User: The target is mitochondrial cytochrome c oxidase subunit 12 from Candida/Metschnikowiaceae.

Target sequence: MPTGEERLAEISKEEEDVFVSESRELYVELTSILKVQPKMESSVFPISRNSPVEKHIQGAIASLNTNKLALLTARGNQVKKLVAIVEQIKQNGPKDIKQLNRLTLLPSLINPSYSSKHSIANIQAFFGDEVEMEDQEKSARKEIQGHKVYDLPCLNILLVRKAIEFDPRFPFTNQTKHCAQNYVDYHKCVNVKGEEFEPCQIFFKTFTSLCPVDWVGKWDDQREAGKFPIKLD

Starting minibinder: SRSFYLNVFYDEDEDVIYYELTFEDGNLVARMDVPESYRNGKYFPKNFDEDDLSIYTSSYMVFLIIEKAFGFKFRVSLN

Structure prediction before any mutation:
Amino acid sequence: MPTGEERLAEISKEEEDVFVSESRELYVELTSILKVQPKMESSVFPISRNSPVEKHIQGAIASLNTNKLALLTARGNQVKKLVAIVEQIKQNGPKDIKQLNRLTLLPSLINPSYSSKHSIANIQAFFGDEVEMEDQEKSARKEIQGHKVYDLPCLNILLVRKAIEFDPRFPFTNQTKHCAQNYVDYHKCVNVKGEEFEPCQIFFKTFTSLCPVDWVGKWDDQREAGKFPIKLD
Amino acid sequence: SRSFYLNVFYDEDEDVIYYELTFEDGNLVARMDVPESYRNGKYFPKNFDEDDLSIYTSSYMVFLIIEKAFGFKFRVSLN
């Protein structure tokens, strides 16, 4: 039976593997959208506690120079290390870099704000670990209660050269504010100038690019019912 | 898995650069104003193109807004 320390190491490894896998999945998604396909190993930098800082800085700069992008990811306490690395990349690398940030939450049995003792206890509670379980007739188990699954911050930073154009629906930005404003501006424009006024069509093209179809449908229904929350005249 | 997006904006009336962290449905999670001392040509320019504001995103502001929004305390001395 593994010790609490051995179980902590196993869970830590499994969670690290999930984090690395999700970083690579994100990279695949991004390269599909951007229509670039550089090698993942030279363009994706998941940051761990033991990551060699200078090697990652130079690797990311090389990727920006040759592949026009670098994806850097970190979770939990490594977010601070990631931030430091990215600022060094911007200071020492190409000067035409855009930075795009996405935050997700990853489940974890390990809260880095707490001690290893706390993490071991939480893991043992999650798995229902007990001292001895060799006898089949003694293998009946009460369910363990009182474990906690934490939401650990995971930061994804995409650095891209300025020349790369984005689809407006690019996943690293939430365009909700711009979407809503263009929808409202379109209807205000039409209400004042009429549907035949060509400059209103700029707002129409913009919000149809930025807004989810179901949001527009909901807002259209609200307007038709006189329930739209924003004054359009 | 839940996604949050970090966007940077400029308020012309107040002359303030600010960050908004939003949930994917548009709900505001946190706002953080860029201190005027950060508008020093190094972190943010004194003069800038509003359409290109994302070029000037500071990673330190991203770090700070995560702490603000989630109460997560980053431990410096953890291995």

All structures and binding outcomes here are computed predictions, and none has been measured.

With the starting binder as the template, is Asp25→Glu + Ile66→Val bad news for binding?

Reply: Yes, the prediction is very bad news. Binder Ile66 is a helix residue resting against target Leu103, Pro153 and Leu155, while Asp25, in a binder loop, only grazes target Trp215. The mutant cannot be placed reliably. Valine may underfill that hydrophobic patch, but either substitution could be responsible.

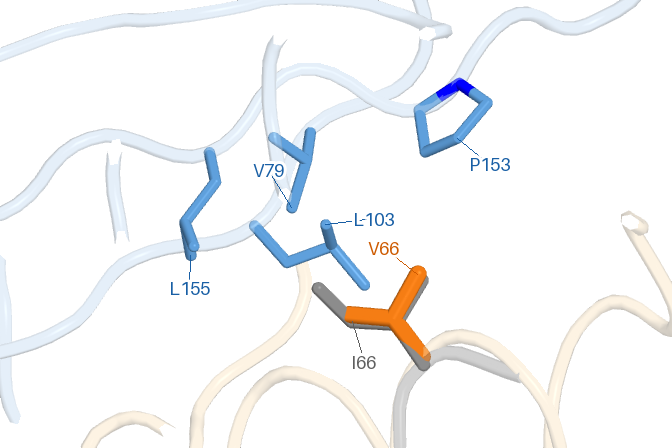
Ile66→Val, with the old side chain in gray, the new one in orange, and target Val79, Leu103, Pro153 and Leu155 in blue. Here and below, any dashes link polar atoms that lie close in one sampled model; the text counts only contacts that most of the models share.

User: How does Leu6→Asn + Glu24→Ser rank against the template?

Reply: Far below it in predicted binding. Leu6, on the binder's first strand, lies against target Asn101, and binder Glu24 skims target Asn174 and Trp215 from a loop. No dependable binding mode emerges for the mutant. Losing the nonpolar side chain at position 6 is a plausible cause.

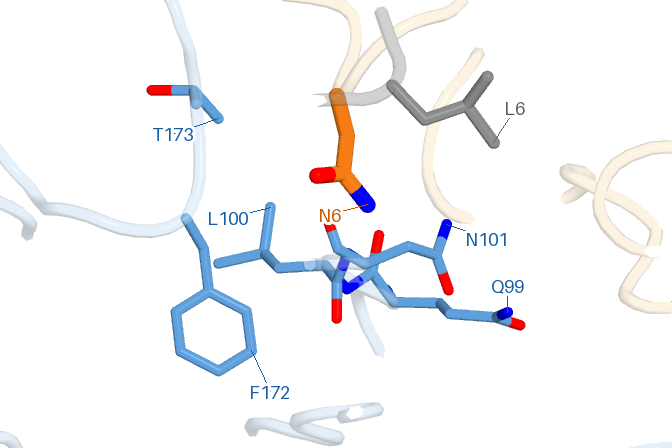
Leu6→Asn, laid onto the template's pose, with target Gln99, Leu100, Asn101, Phe172 and Thr173.

User: Does Thr57→Gly + Arg75→Gly make the binder less sticky?

Reply: No, it is modelled as about equally sticky, so the template stays. These binder loop residues keep their backbone hydrogen bonds, to target Lys90 and Asn77 respectively. Position 57 loses its packing with target Gln99, and position 75 its bonds to the backbone of target Pro112 and Ser113, suggesting that both side chains are dispensable.

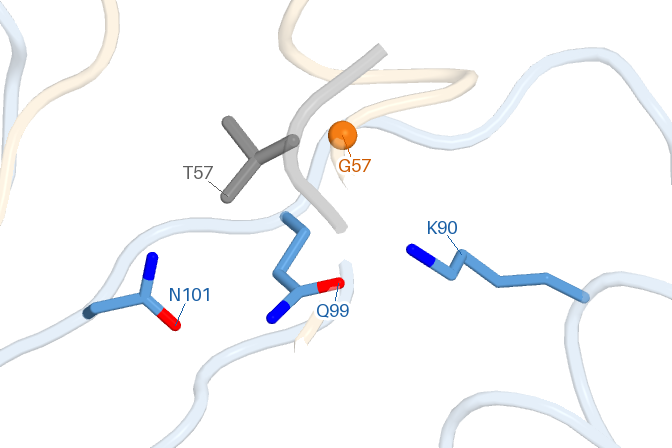
Thr57→Gly, with target Lys90, Gln99 and Asn101.

User: Tell me whether Val62→Ile + Asn79→Arg gains or loses affinity.

Reply: It loses predicted affinity. In the template, helix residue Val62 touches target Leu155, and terminal Asn79 makes a backbone hydrogen bond to target Arg49. Isoleucine might crowd the helix contact, though the mutant's placement is too uncertain to tell.

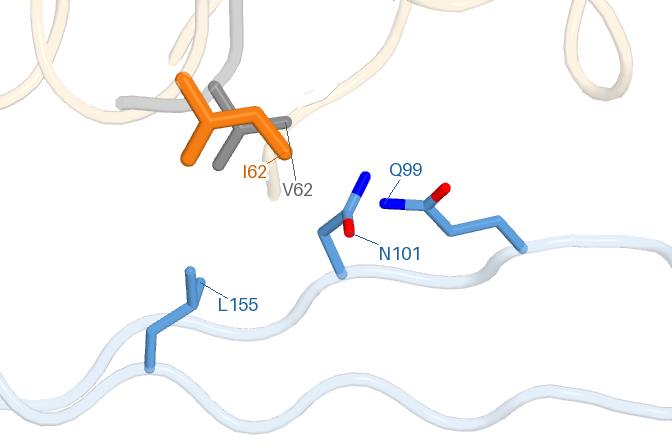
Val62→Ile, with target Gln99, Asn101 and Leu155.

User: Is Glu24→Asp + Gly26→Asn bad news for binding?

Reply: Yes, binding is expected to weaken. Both binder loop residues only brush the target, Glu24 at Asn174 and Trp215, and Gly26 at Asn174 and Thr176. The mutant has no trustworthy pose, and such light contacts explain little. Perhaps the loop needs glycine's flexibility.

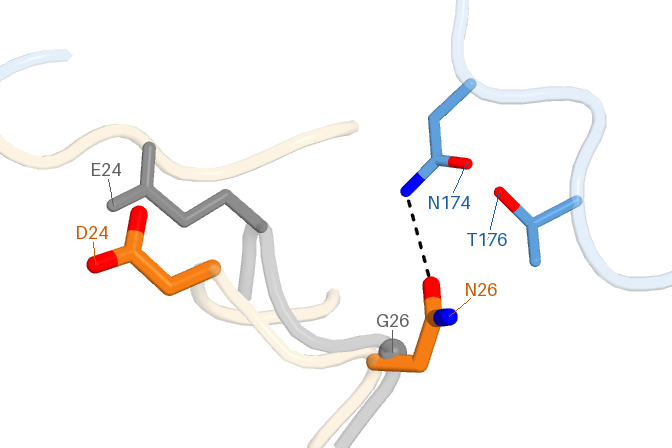
Glu24→Asp + Gly26→Asn, with target Asn174 and Thr176.

User: Where does Leu6→Tyr + Asp25→Asn rank?

Reply: Far below the template in computed binding. Binder Leu6 meets target Asn101 and binder Asp25 grazes target Trp215, but the mutant's contacts cannot be assigned. A bulky ring may fit poorly at position 6, although the lost loop charge could also matter.

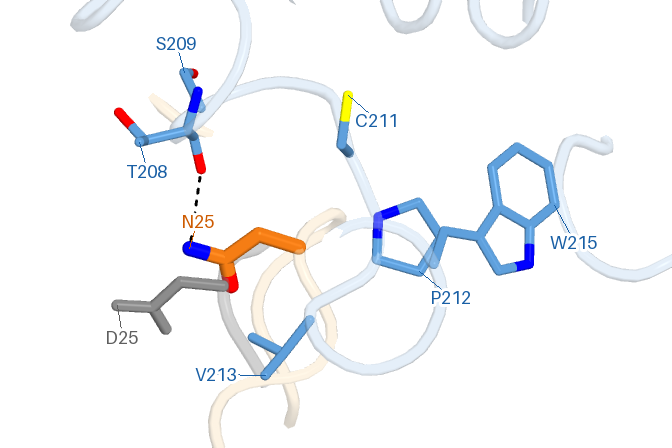
Asp25→Asn, with target Thr208, Ser209, Cys211, Pro212, Val213 and Trp215.

User: With Ser3→Thr + Phe23→Asp, does the binder become less sticky?

Reply: No, it is predicted to be stickier, and this mutant becomes the template. On the binder's first strand, Ser3 hardly reaches the target, whereas Thr3 rests against target Arg102 and Thr104. Neighbouring binder Arg2 gains backbone pairing with target Leu105. On the binder's second strand, positions 22 and 23 lose hydrogen bonds to target Asn174. Threonine's extra methyl group and preference for strands may explain the gain, but neither substitution is tested alone.

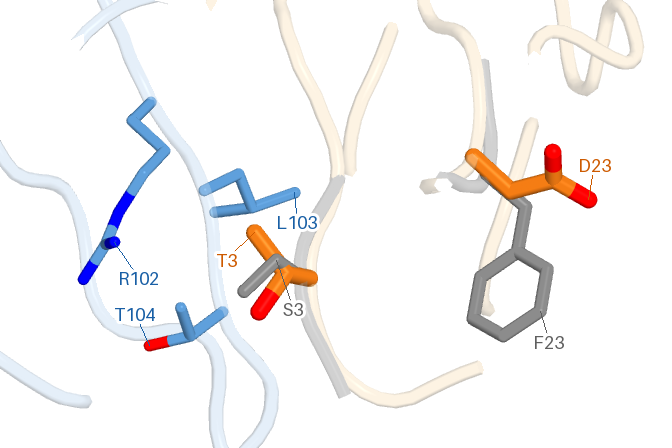
Ser3→Thr + Phe23→Asp, with target Arg102, Leu103 and Thr104.

User: Does Glu24→Leu + Phe70→Leu gain or lose affinity?

Reply: It loses a great deal of predicted affinity. Phe70, on the binder helix, spans target Leu103 and Leu105, while leucine reaches only Leu103. The binder shifts, and its Thr3 leaves target Thr104. Position 24 has no lasting contact either way, so the missing ring seems the likelier cause.

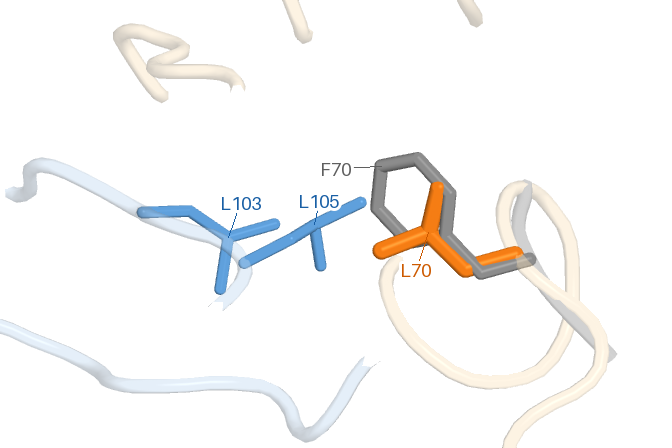
Phe70→Leu, with target Leu103 and Leu105.

User: Is Arg2→Ile + Phe72→Tyr bad news?

Reply: No, it is neither good nor bad for predicted binding, and the template stays. Near the binder's N-terminus, Ile2 keeps the backbone pairing with target Leu105 and leans on that residue instead of Pro107. In a binder loop, Tyr72 gives up phenylalanine's contacts with target Pro112, Leu152 and Pro153. Those contacts may be minor, or the substitutions may offset each other.

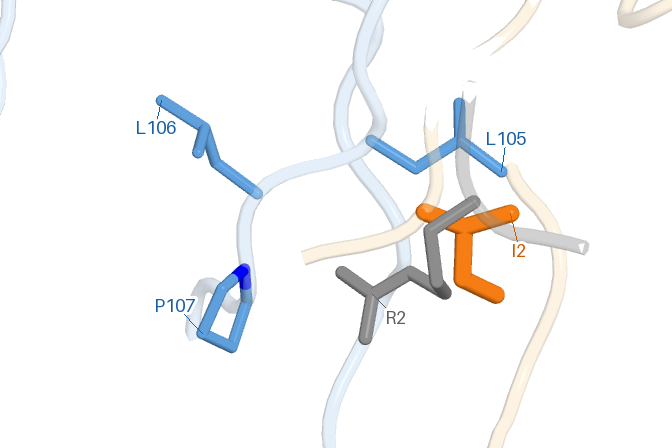
Arg2→Ile, with target Leu105, Leu106 and Pro107.

User: How should Thr22→Asn + Phe70→Val be ranked?

Reply: Below the template in modelled binding. Binder Val70 retains target Leu105 but loses Leu103, while strand position 22 goes from no stable contact to grazing target Asn174. Binder Tyr5 also leaves target Arg102. Again, a smaller side chain at 70 appears to cover the leucine pair less well.

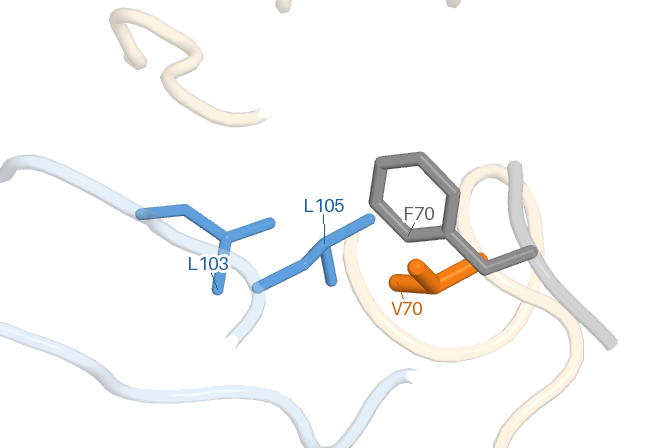
Phe70→Val, with target Leu103 and Leu105.

User: Is the binder less sticky with Thr57→Tyr + Arg75→Asn?

Reply: No, it is computed to be about as sticky, and the template is unchanged. Binder Tyr57 keeps the contact with target Gln99 and adds hydrogen bonds to target Asn101 and Lys90. Binder Asn75 loses arginine's bonds to target Lys80 and Pro112. The gains and losses may cancel, or both may be small.

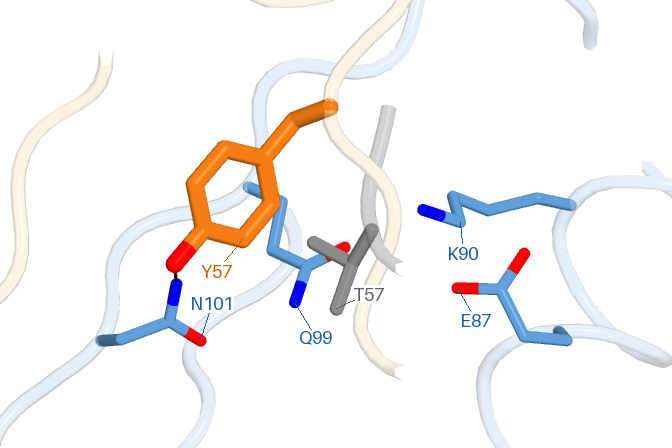
Thr57→Tyr, with target Glu87, Lys90, Gln99 and Asn101.

User: Tell me whether Phe4→Leu + Leu6→Gln gains or loses affinity.

Reply: It is predicted to lose heavily. Binder Phe4 and Leu6 pair through their backbones with target Leu103 and Asn101, and their side chains cover those residues and target Leu105. The mutant finds no convincing placement. Smaller or more polar side chains probably give this strand pairing less support.

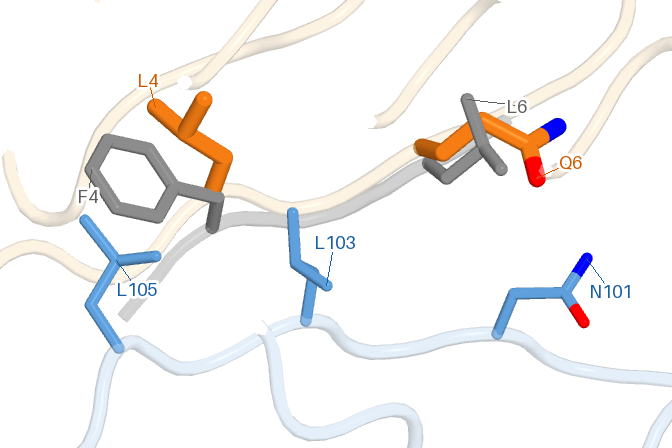
Phe4→Leu + Leu6→Gln, laid onto the template's pose, with target Asn101, Leu103 and Leu105.

User: Is Ile66→Ser + Arg75→Lys bad news for binding?

Reply: Yes, very bad news in the prediction. Binder Ile66 sits against target Leu103 and Pro153, whereas small, polar serine scarcely reaches Leu103. Binder position 75 trades bonds with target Lys80 and Pro112 for one with Asn77. Since other mutants tolerate replacing Arg75, lost hydrophobic packing at 66 is the likelier explanation.

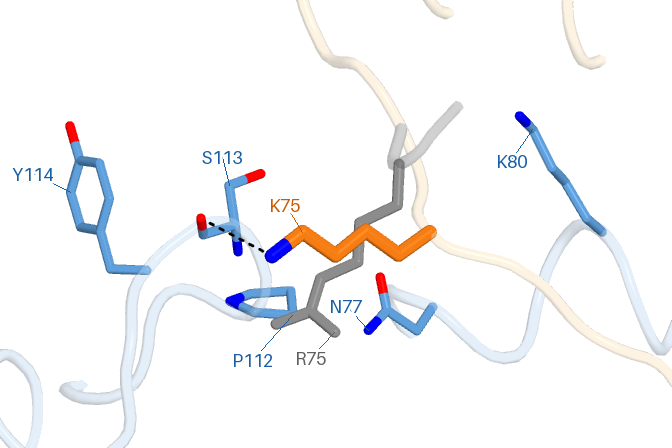
Arg75→Lys, with target Asn77, Lys80, Pro112, Ser113 and Tyr114.

User: How does Arg2→Asp + Ser54→Thr compare with the template?

Reply: It ranks far below in expected binding. Binder Arg2 pairs with the backbone of target Leu105, and binder loop residue Ser54 pairs with that of target Gln99 while touching Lys98. The mutant's position is unresolved. Aspartate might be repelled by target Asp151, or threonine might crowd the loop.

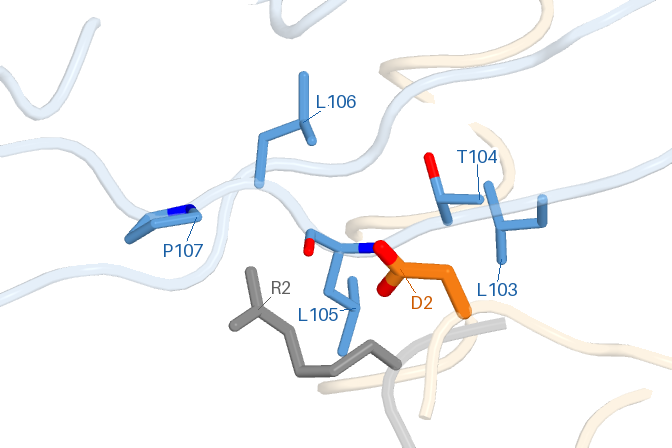
Arg2→Asp, laid onto the template's pose, with target Leu103, Thr104, Leu105, Leu106 and Pro107.

User: Does Leu6→Gln + Phe9→Ser leave the binder less sticky?

Reply: Yes, it is modelled as less sticky. Binder Gln6 loses leucine's backbone pairing with target Asn101 and most of its packing. Further along the strand, Phe9 only skims target Leu210 and Pro212, and serine makes no lasting contact. That points toward position 6.

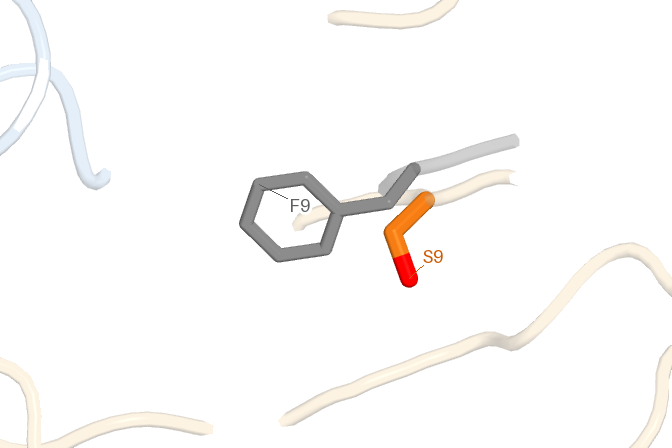
Phe9→Ser, with the template laid onto the mutant's pose and no target residue near enough to draw.

User: Does Tyr5→Ser + Ile66→Leu gain or lose affinity?

Reply: It loses computed affinity. Binder Tyr5 rests on target Arg102, while serine merely brushes target Phe172, and adjacent binder Leu6 loses its backbone pairing. Binder Leu66 keeps target Leu103 but drops Pro153. New contacts with target Lys98 and Leu106 apparently cannot make up for these losses.

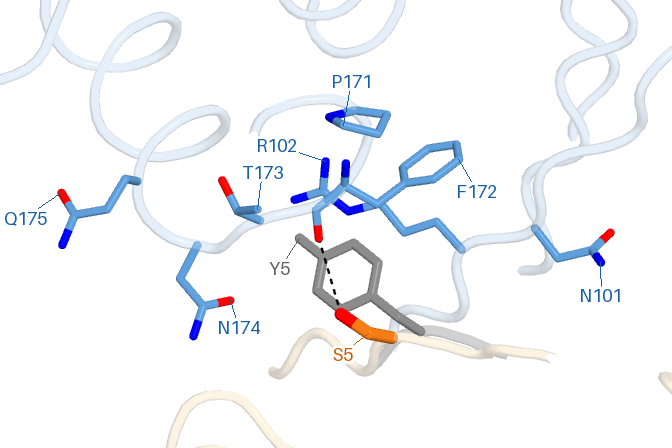
Tyr5→Ser, with target Asn101, Arg102 and Pro171 through Gln175.

User: Is Leu6→Ile + Arg75→Gly bad news for binding?

Reply: No, it is very good news for predicted binding, and this mutant becomes the template. Binder Ile6 keeps the pairing and packing with target Asn101 and adds another backbone hydrogen bond to it. Binder Val62 now meets Asn101 too, while binder Asp52 forms a salt bridge with target Lys98 and binder Ile55 leans on that lysine. Gly75 gives up bonds to target Lys80 and Pro112 and only grazes Ser113.

Isoleucine's β-branched shape favors strands and may steady the pairing. Arg75→Gly also occurs in an earlier neutral mutant, which hints that Ile6 matters more without proving it.

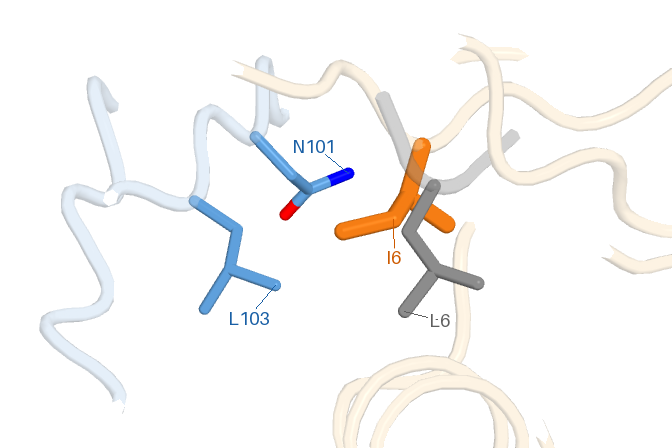
Leu6→Ile, with target Asn101 and Leu103.

User: Where does Asp52→Gln + Phe63→Asp rank?

Reply: Below the template in predicted binding. In the binder loop, neutral Gln52 loses the salt bridges to target Lys98 and Lys162, and nearby Ser54 unpairs from target Gln99. On the helix, Asp63 exchanges phenylalanine's packing against target Val79, Lys80 and Val83 for a salt bridge to Lys80. Either substitution could account for the decline.

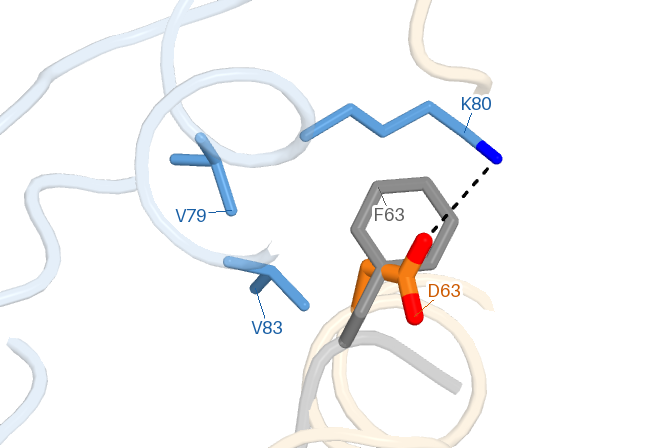
Phe63→Asp, with target Val79, Lys80 and Val83.

User: Which design ranks best overall?

Reply: The one carrying Ser3→Thr + Leu6→Ile + Phe23→Asp + Arg75→Gly. It is predicted to bind far better than the start, with a confidently modelled interface.

Final sequence: SRTFYINVFYDEDEDVIYYELTDEDGNLVARMDVPESYRNGKYFPKNFDEDDLSIYTSSYMVFLIIEKAFGFKFGVSLN

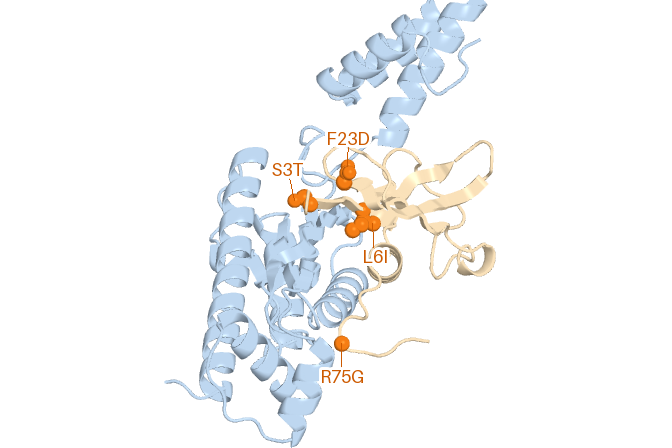
The final complex, with the target in pale blue, the binder in pale orange, and side chains that differ from the start as orange spheres.

User: What does this target want from a binder?

Reply: The predictions favor a binder strand paired with target Asn101 through Leu105. The best version has β-branched Thr3 and Ile6, with aromatic Phe4 over the target's leucines and Tyr5 against target Arg102.

They also favor a hydrophobic helix face. Binder Val62, Ile66 and Phe70 together cover target Leu103 and Leu155, and binder Phe63 covers target Val79 and Val83. Polar partners complete the site: binder Asp52 supplies a negative charge for target Lys98 and Lys162, Ser54 pairs with target Gln99, and Ser59 hydrogen-bonds to target Glu87 and Gln99. Binder loop positions 57 and 75 appear tolerant.

Because substitutions come in pairs, blame at any one position is an inference. Still, the predictions argue against shrinking binder residues 4, 5, 66 or 70, placing asparagine, glutamine or tyrosine at 6, putting aspartate at 2 or 63, and removing the charge at 52.